# Designing a nanobody against a MarR-family regulator

The target is a MarR-family DNA-binding transcriptional regulator from Terriglobus, or possibly one domain of it. The site is a largely helical surface that also takes in nearby loops, and it mixes hydrophobic, polar and charged side chains.

Target sequence: MFCYCAQARRLARVLTARYDMALAPADLTAAQFETLSLLQAVGTSTGRVLAERLLLSKTTLSRNVKPLIDAGLISARQGDEDARQTLYVLATKGRQRLAKALPLWQAAHNASLEMLGASAAPSQHALQQMTQALR

The binder is a nanobody (VHH) of 120 residues.

Starting sequence: EVQLVESGGGVVQPGGSLRLSCAASGFFMYLITMSWVRQAPGKGPEWVSSISDDLGITYYADSVKGRFTISRDNSKNTLYLQMNSLRPEDTALYYCARERLDDPNTFEKSSQGTLVTVSS

Modelled complex:
């Protein structure tokens, strides 16, 4: 008997533990790294758009970004045209933290590729296909 | 700092092929839509092709469909454009562009680009 959900959750726990350990010297968890990396890539974003891209609820996103704002890695401001919208932007300290984290992430990524060997490319493709098909 | 560096351009004969590369630093490509844009001498920018974020869906301008293929290698953080059956009208400066949510209506050039010249 096979459950896609249970198996995916087990894989997520394994990968999260590996990347949390690798990123620890930069004082980032894997989840924090993902959020900061997305903001660096897209620039300023509303909370709604950021949550959609991260596949998170708005409530979960708010909870996840609060520590990043408190640490000065993300700043929040009201939108120019719609004051009800909160705009998030990566602060200078956040960009600096990402720069420190990048080689750590790269090392973990390369180690994962080595451990997966010939399975690396098919595994990445399968994960993309499942995410695309089931969204 | 976000940087995009293009390479692979050159001079080719009509019907020839080139493969362009765009190496990114300062962000992860898999998180966003990436695009190729070209600018012919004396003309404005023309969108060529895009590849979506984690979905990997590809899009092409009608003028290049069937001849160009966009791809990316997330492990190298590099975007590619395979250009086959090149025509003189493909002559242009080619550059890659990242999705910007703070300015979604512009494909502003943020790098030097790589020149493709198709001539006899």
């Amino acid at each position: 008997m096979f459950c896609y959900c249970a198996q995916a959750r087990r894989l997520a726990r394994v990968l999260t533990a590996r990347y949390d350990m690798a990123l620890a010297p930069a004082d980032l968890t894997a989840a924090q790294f993902e959020t900061l990396s997305l903001l660096q890539a897209v620039g300023t974003s509303t909370g709604r758009v950021l949550a959609e891209r991260l596949l998170l609820s708005k409530t979960t996103l708010s909870r996840n970004v609060k520590p990043l704002i408190d640490a000065g890695l993300i700043s929040a401001r009201q939108g120019d045209e719609d004051a009800r919208q909160t705009l998030y932007v990566l602060a200078t300290k956040g960009r600096q933290r990402l720069a420190k984290a990048l080689p750590l992430w790269q090392a973990a990524h390369n180690a994962s590729l080595e451990m997966l060997g010939a399975s690396a490319a098919p595994s990445q493709h399968a994960l993309q296909q499942m995410t695309q098909a089931l969204r | 700092e976000v940087q995009l560096v293009e390479s692979g351009g050159g001079v080719v004969q009509p019907g020839g092929s080139l493969r362009l590369s765009c190496a990114a630093s300062g962000f992860f490509m898999y998180l966003i839509t990436m695009s190729w844009v070209r600018q012919a001498p004396g003309k404005g920018p023309e969108w060529v092709s895009s590849i979506s974020d984690d979905l990997g869906i590809t899009y092409y301008a009608d003028s290049v469909k069937g001849r160009f293929t966009i791809s990316r290698d997330n492990s190298k953080n590099t975007l590619y454009l395979q250009m086959n059956s090149l025509r003189p009208e493909d002559t242009a400066l080619y550059y890659c562009a990242r999705e910007r949510l703070d300015d979604p209506n512009t494909f502003e050039k943020s790098s030097q680009g790589t020149l493709v010249t198709v001539s006899s």

Every structure and outcome described here is computed, not measured. Residues are numbered sequentially along each chain, not by an antibody scheme. Each round mutates the parent sequence, meaning the best design so far, and is judged against it.

## Round 1: p.Asp102Tyr

What happens when binder Asp102 becomes an aromatic residue?

Result: The mutant is a better predicted binder and becomes the parent sequence. Aspartate only rests against target Thr44. Tyrosine keeps that contact, adds a backbone hydrogen bond with Thr44 and reaches target Leu87. These gains apparently outweigh a lost backbone bond between binder Leu101 and target Val42.

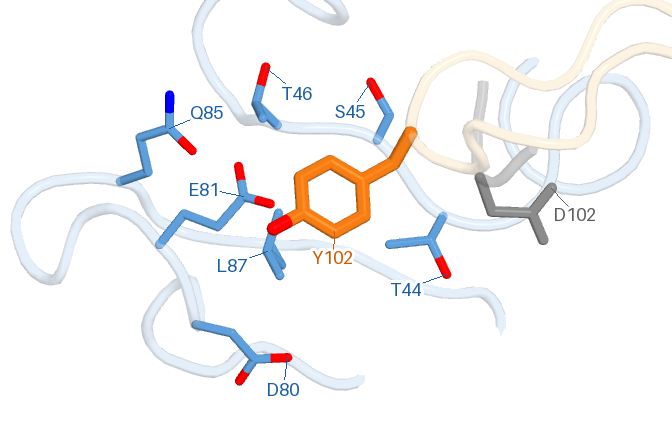
Close-up of p.Asp102Tyr, with the old side chain in gray, the new one in orange and target residues, including Thr44 and Leu87, in blue. Throughout, dashed lines are the polar contacts of just the one model drawn; the text follows the consensus of the predictions, so the two can differ.

## Round 2: p.Arg100Gly

What follows from removing the side chain of binder Arg100?

Result: Glycine gives a poorer predicted binder, so arginine stays. Arg100 only grazes target Val42 and Gly43 here, and the mutant cannot be placed reliably on the target, so the contacts leave the loss unexplained.

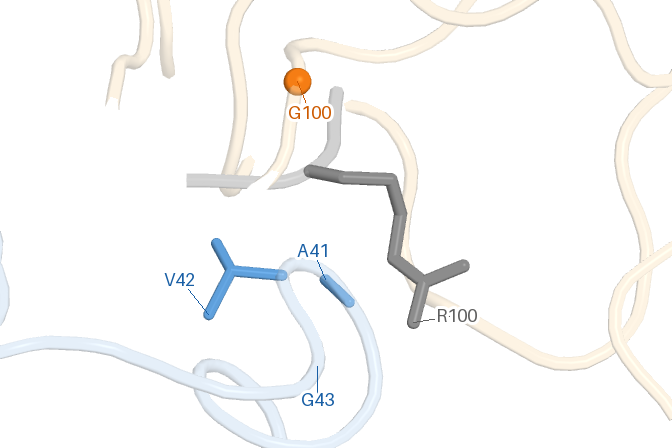
The p.Arg100Gly mutation beside target Ala41, Val42 and Gly43.

## Round 3: p.Leu101Phe

How does phenylalanine compare with leucine at binder position 101?

Result: Phenylalanine makes a better predicted binder and is kept. Leucine lies against target Val42, Ser45 and Val49, while the ring also reaches Leu38 and Arg53. It probably fills this largely hydrophobic patch more completely. Elsewhere, the backbone of binder Gly26 loses its hydrogen bond to target Gln40.

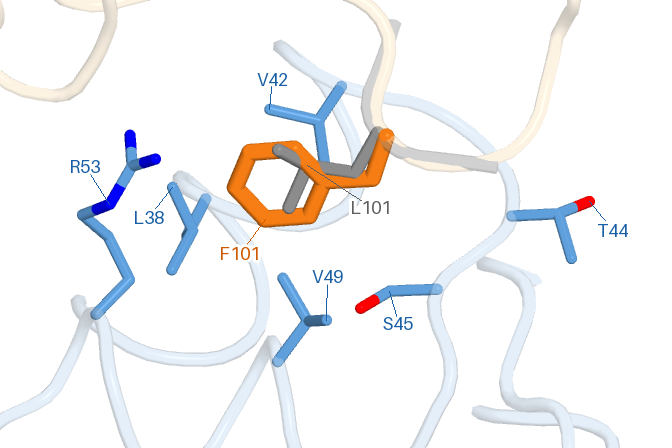
The p.Leu101Phe mutation among target Leu38, Val42, Val49 and Arg53.

## Round 4: p.Phe28Arg and p.Tyr102Val

What if binder Phe28 becomes arginine while Tyr102 becomes valine?

Result: The pair yields a far poorer predicted binder, and neither mutation is kept. In the parent sequence, Phe28 nestles against target Phe33, Ser37, Leu102 and Trp105, while binder Tyr102 meets target Thr44, Thr46 and Leu87. The mutant has no dependable modelled position. A charge in a hydrophobic patch and a shorter side chain at 102 could each be costly, but their effects cannot be separated.

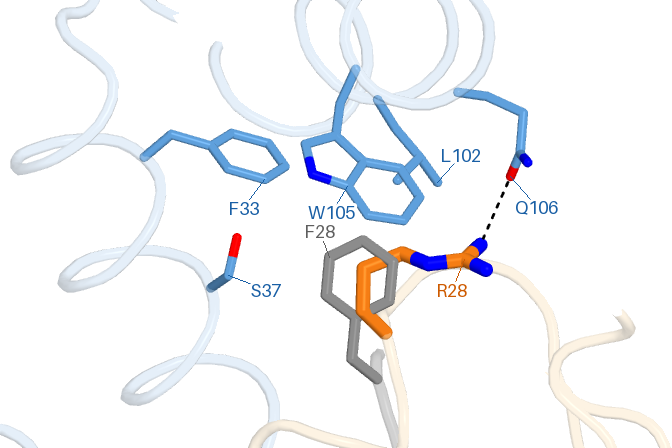
The p.Phe28Arg mutation with target Phe33, Ser37, Leu102 and Trp105.

## Round 5: p.Asp103Arg

What does reversing the charge at binder position 103 do?

Result: It produces a better predicted binder, and Arg103 is carried forward. Aspartate has no lasting partner, whereas arginine forms salt bridges with target Asp80 and Glu81. A long, positive side chain seems to suit this acidic stretch.

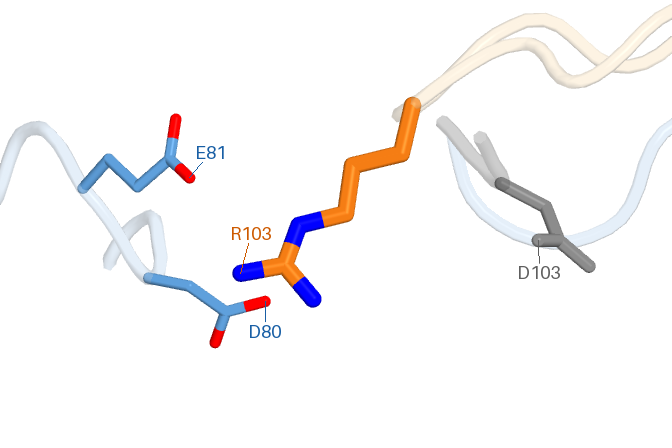
The p.Asp103Arg mutation with target Asp80 and Glu81.

## Round 6: p.Leu55Gly and p.Ile57Arg

How does the binder fare with glycine at 55 and arginine at 57?

Result: This is a better predicted binder, and both mutations join the parent sequence. Gly55 gives up most of leucine's contact with target Gln132, and position 57 has no stable partner before or after.

Elsewhere, binder Tyr30 gains a hydrogen bond to target Glu34, binder Asp53 a salt bridge with target Arg135, and binder Val2 a contact with target Gln40. Binder Phe28, Leu31 and Ile32 lose some packing. The benefit may come from the nanobody settling differently, and neither mutation can be credited alone.

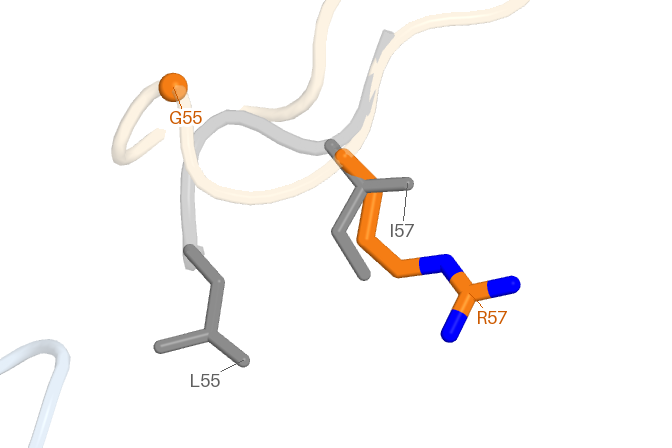
The p.Leu55Gly and p.Ile57Arg mutations, with the old binder overlaid on the new pose and no target residue near enough to draw.

## Round 7: p.Arg100Val

What is the effect of a short, branched side chain at binder position 100?

Result: The design is a far poorer predicted binder and is dropped. In this parent sequence, Arg100 hydrogen-bonds to the backbone of target Ala41 and leans on Val42. Valine holds neither contact, presumably lacking the reach and the polar tip. Neighbouring binder Phe101 also loses a backbone bond with target Val42, and binder Arg103 its bridge to target Asp80.

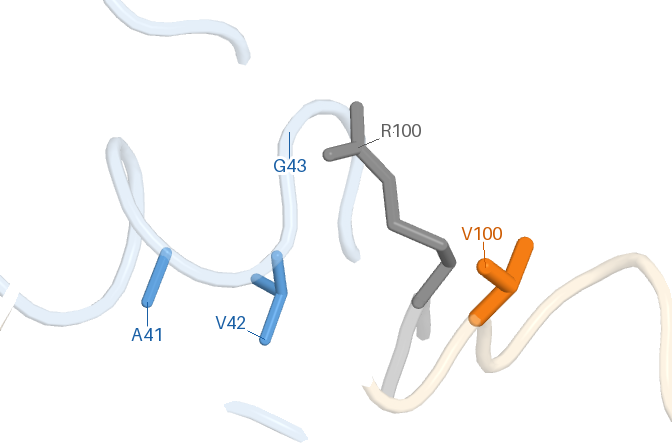
The p.Arg100Val mutation beside target Ala41, Val42 and Gly43.

## Round 8: p.Phe101Leu

What happens when binder position 101 returns to leucine?

Result: The reversal makes a far poorer predicted binder, so Phe101 remains. Leucine still touches target Val42, Ser45 and Val49, but loses Leu38, Arg53 and the backbone bond with Val42. As in round 3, the larger ring appears to offer coverage that leucine cannot.

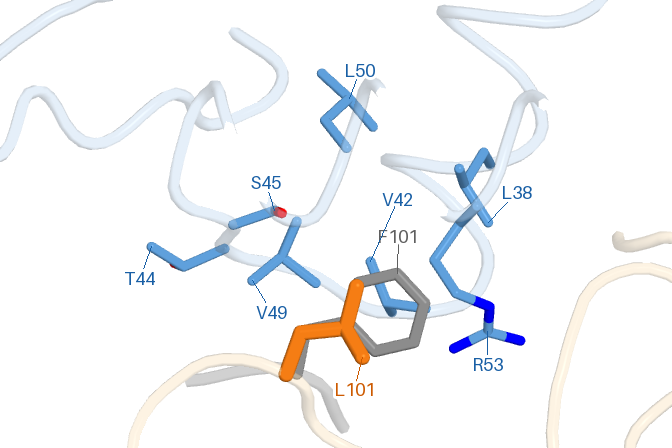
The p.Phe101Leu mutation among target Leu38, Val42, Val49 and Arg53.

## Round 9: p.Arg100Gly

How does glycine at binder position 100 behave in the current parent sequence?

Result: This time it gives a far poorer predicted binder, and it is again discarded. The contacts of Arg100 with target Ala41 and Val42 vanish, as do hydrogen bonds from binder Tyr30 and Leu31 to target Glu34 and Arg53, respectively. Taken with valine, this suggests that arginine helps seat the wider interface.

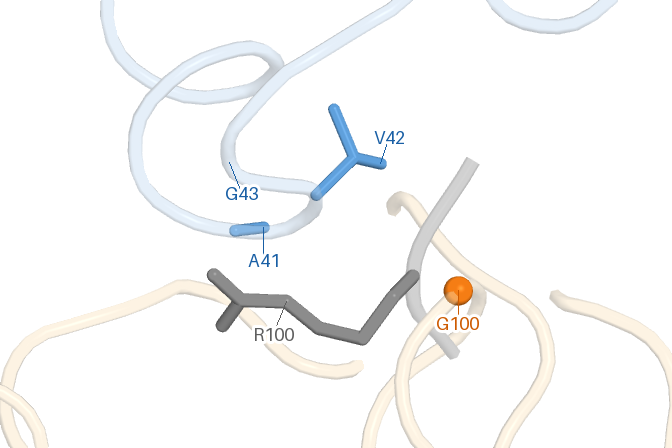
The p.Arg100Gly mutation near target Ala41, Val42 and Gly43.

## Round 10: p.Tyr102Asp

What does restoring aspartate at binder position 102 do?

Result: A far poorer predicted binder emerges, and tyrosine is retained. Aspartate touches target Thr44 but gives up the backbone bond there and the contact with Leu87. Binder Arg103 also loses target Asp80, perhaps because an added negative charge is unwelcome near that acidic stretch.

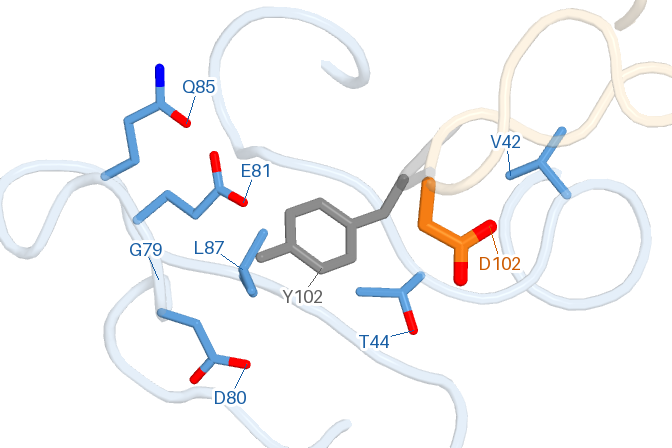
The p.Tyr102Asp mutation with target Thr44, Asp80, Glu81 and Leu87.

## Round 11: p.Gly56His and p.Glu99Tyr

What if binder Gly56 becomes histidine and Glu99 becomes tyrosine?

Result: Together they make a far poorer predicted binder, and both are set aside. His56 sits against target Gln132, which glycine only brushes, but Tyr99 offers nothing in place of glutamate's salt bridge with target Arg53. Binder Asp54 also loses target Gln132 and Arg135. The missing charge pairs are a plausible cause, though either mutation could contribute.

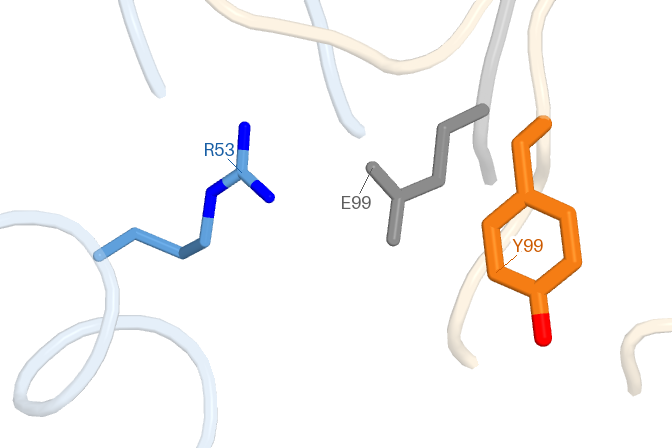
The p.Glu99Tyr mutation with target Arg53.

## Round 12: p.Glu99Ser

How does a small, neutral side chain do at binder position 99?

Result: With serine the design is a far poorer predicted binder, so Glu99 stays. The bridge to target Arg53 disappears, along with hydrogen bonds made by binder Tyr30 and Arg100. This mutation isolates position 99 and supports the inference that glutamate's charge and reach matter.

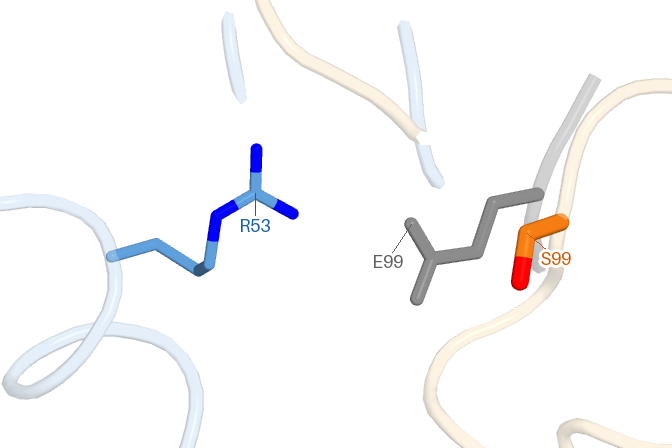
The p.Glu99Ser mutation with target Arg53.

## Round 13: p.Arg98Met

What changes when methionine replaces binder Arg98?

Result: The mutant is a poorer predicted binder and is not kept. Arginine lies against target Ala41 and hydrogen-bonds to its backbone. Methionine scarcely meets Ala41 and its side chain cannot donate that bond, which likely accounts for some of the loss.

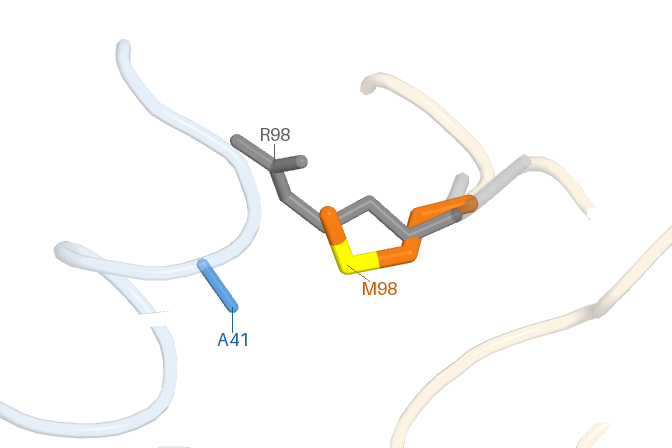
The p.Arg98Met mutation beside target Ala41.

## Round 14: p.Phe27Leu

How does leucine compare with phenylalanine at binder position 27?

Result: The mutant is about as good a predicted binder as the parent sequence, which stays unchanged. Both side chains rest on target Ala41, so this small hydrophobic contact does not seem to need a ring.

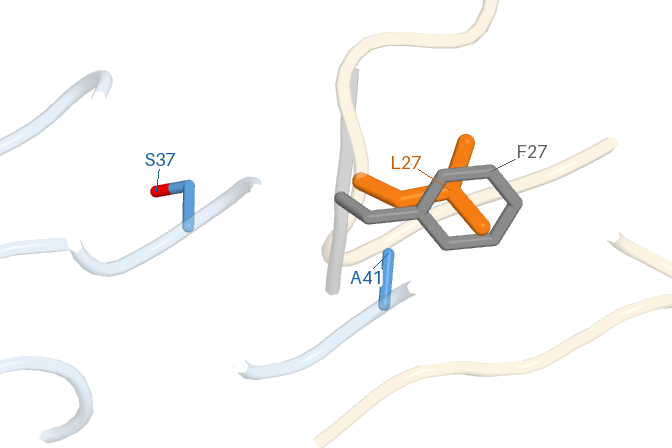
The p.Phe27Leu mutation with target Ser37 and Ala41.

## Round 15: p.Gly26Ala

What does adding a methyl group at binder Gly26 do?

Result: Alanine gives a comparable predicted binder, and glycine is retained. Either residue hydrogen-bonds to target Gln40 through its backbone, which may be why the methyl group matters little.

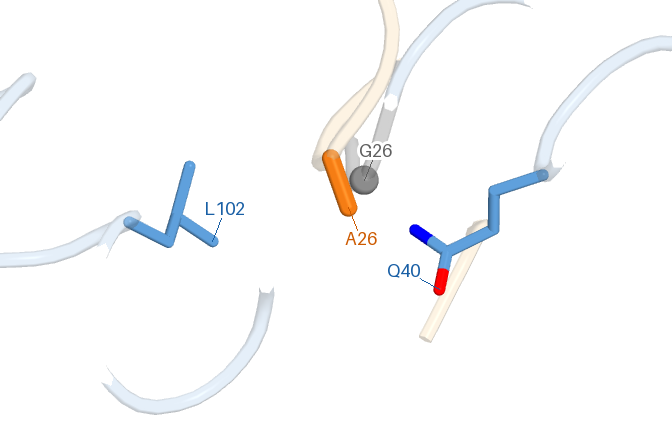
The p.Gly26Ala mutation with target Gln40 and Leu102.

## Round 16: p.Phe101Ser

What happens with a small, polar residue at binder position 101?

Result: Serine leaves a far poorer predicted binder and is rejected. It keeps the backbone bond with target Val42 and adds a hydrogen bond to Ser45, but no longer reaches Leu38, Val49 or Arg53. The new bond apparently cannot make up for the ring's packing.

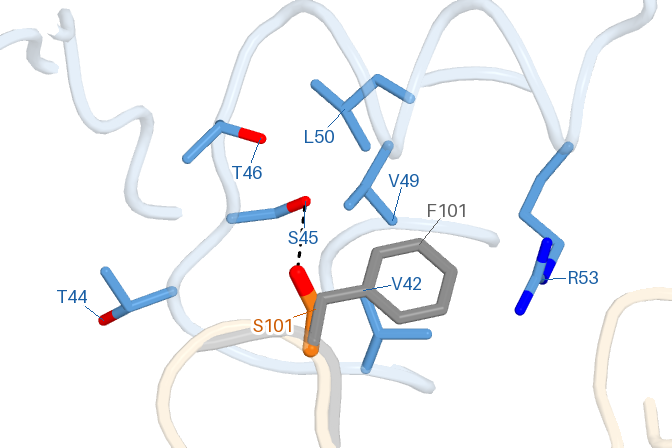
The p.Phe101Ser mutation among target Val42, Ser45, Val49 and Arg53.

## The resulting design

The best design is the one from round 6, carrying p.Leu55Gly, p.Ile57Arg, p.Leu101Phe, p.Asp102Tyr and p.Asp103Arg. It is a far better predicted binder than the starting nanobody, and its interface is modelled with confidence.

Final sequence: EVQLVESGGGVVQPGGSLRLSCAASGFFMYLITMSWVRQAPGKGPEWVSSISDDGGRTYYADSVKGRFTISRDNSKNTLYLQMNSLRPEDTALYYCARERFYRPNTFEKSSQGTLVTVSS

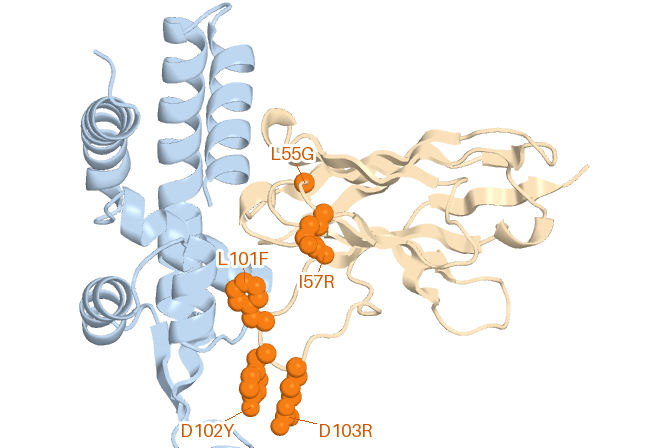
The whole final complex, with the target in pale blue, the binder in pale orange and side chains that differ from the start as orange spheres.

## What this target wants from a binder

The predictions favor an interface carried by binder residues 98 to 103. They prefer aromatic rings at 101 and 102, with phenylalanine covering target Leu38, Val42 and Val49, and tyrosine lying along target Thr44 and Leu87. Around these, they favor arginines at 98 and 100 for hydrogen bonds to the backbone of target Ala41, glutamate at 99 opposite target Arg53, and arginine at 103 opposite target Asp80.

In the final model, binder Phe28 also meets target Phe33 and Trp105, binder Tyr30 bonds to target Glu34, and binder Asp53 and Asp54 pair with target Arg135, although none of these positions is tested alone. Binder Gly55 and Arg57 are favored only as a tested pair, while alanine at 26 and leucine at 27 are tolerated.

The predictions argue against shrinking the ring at 101, putting aspartate at 102 or 103, removing the negative charge at 99, or trading the arginines at 98 and 100 for residues that lack a side-chain hydrogen-bond donor.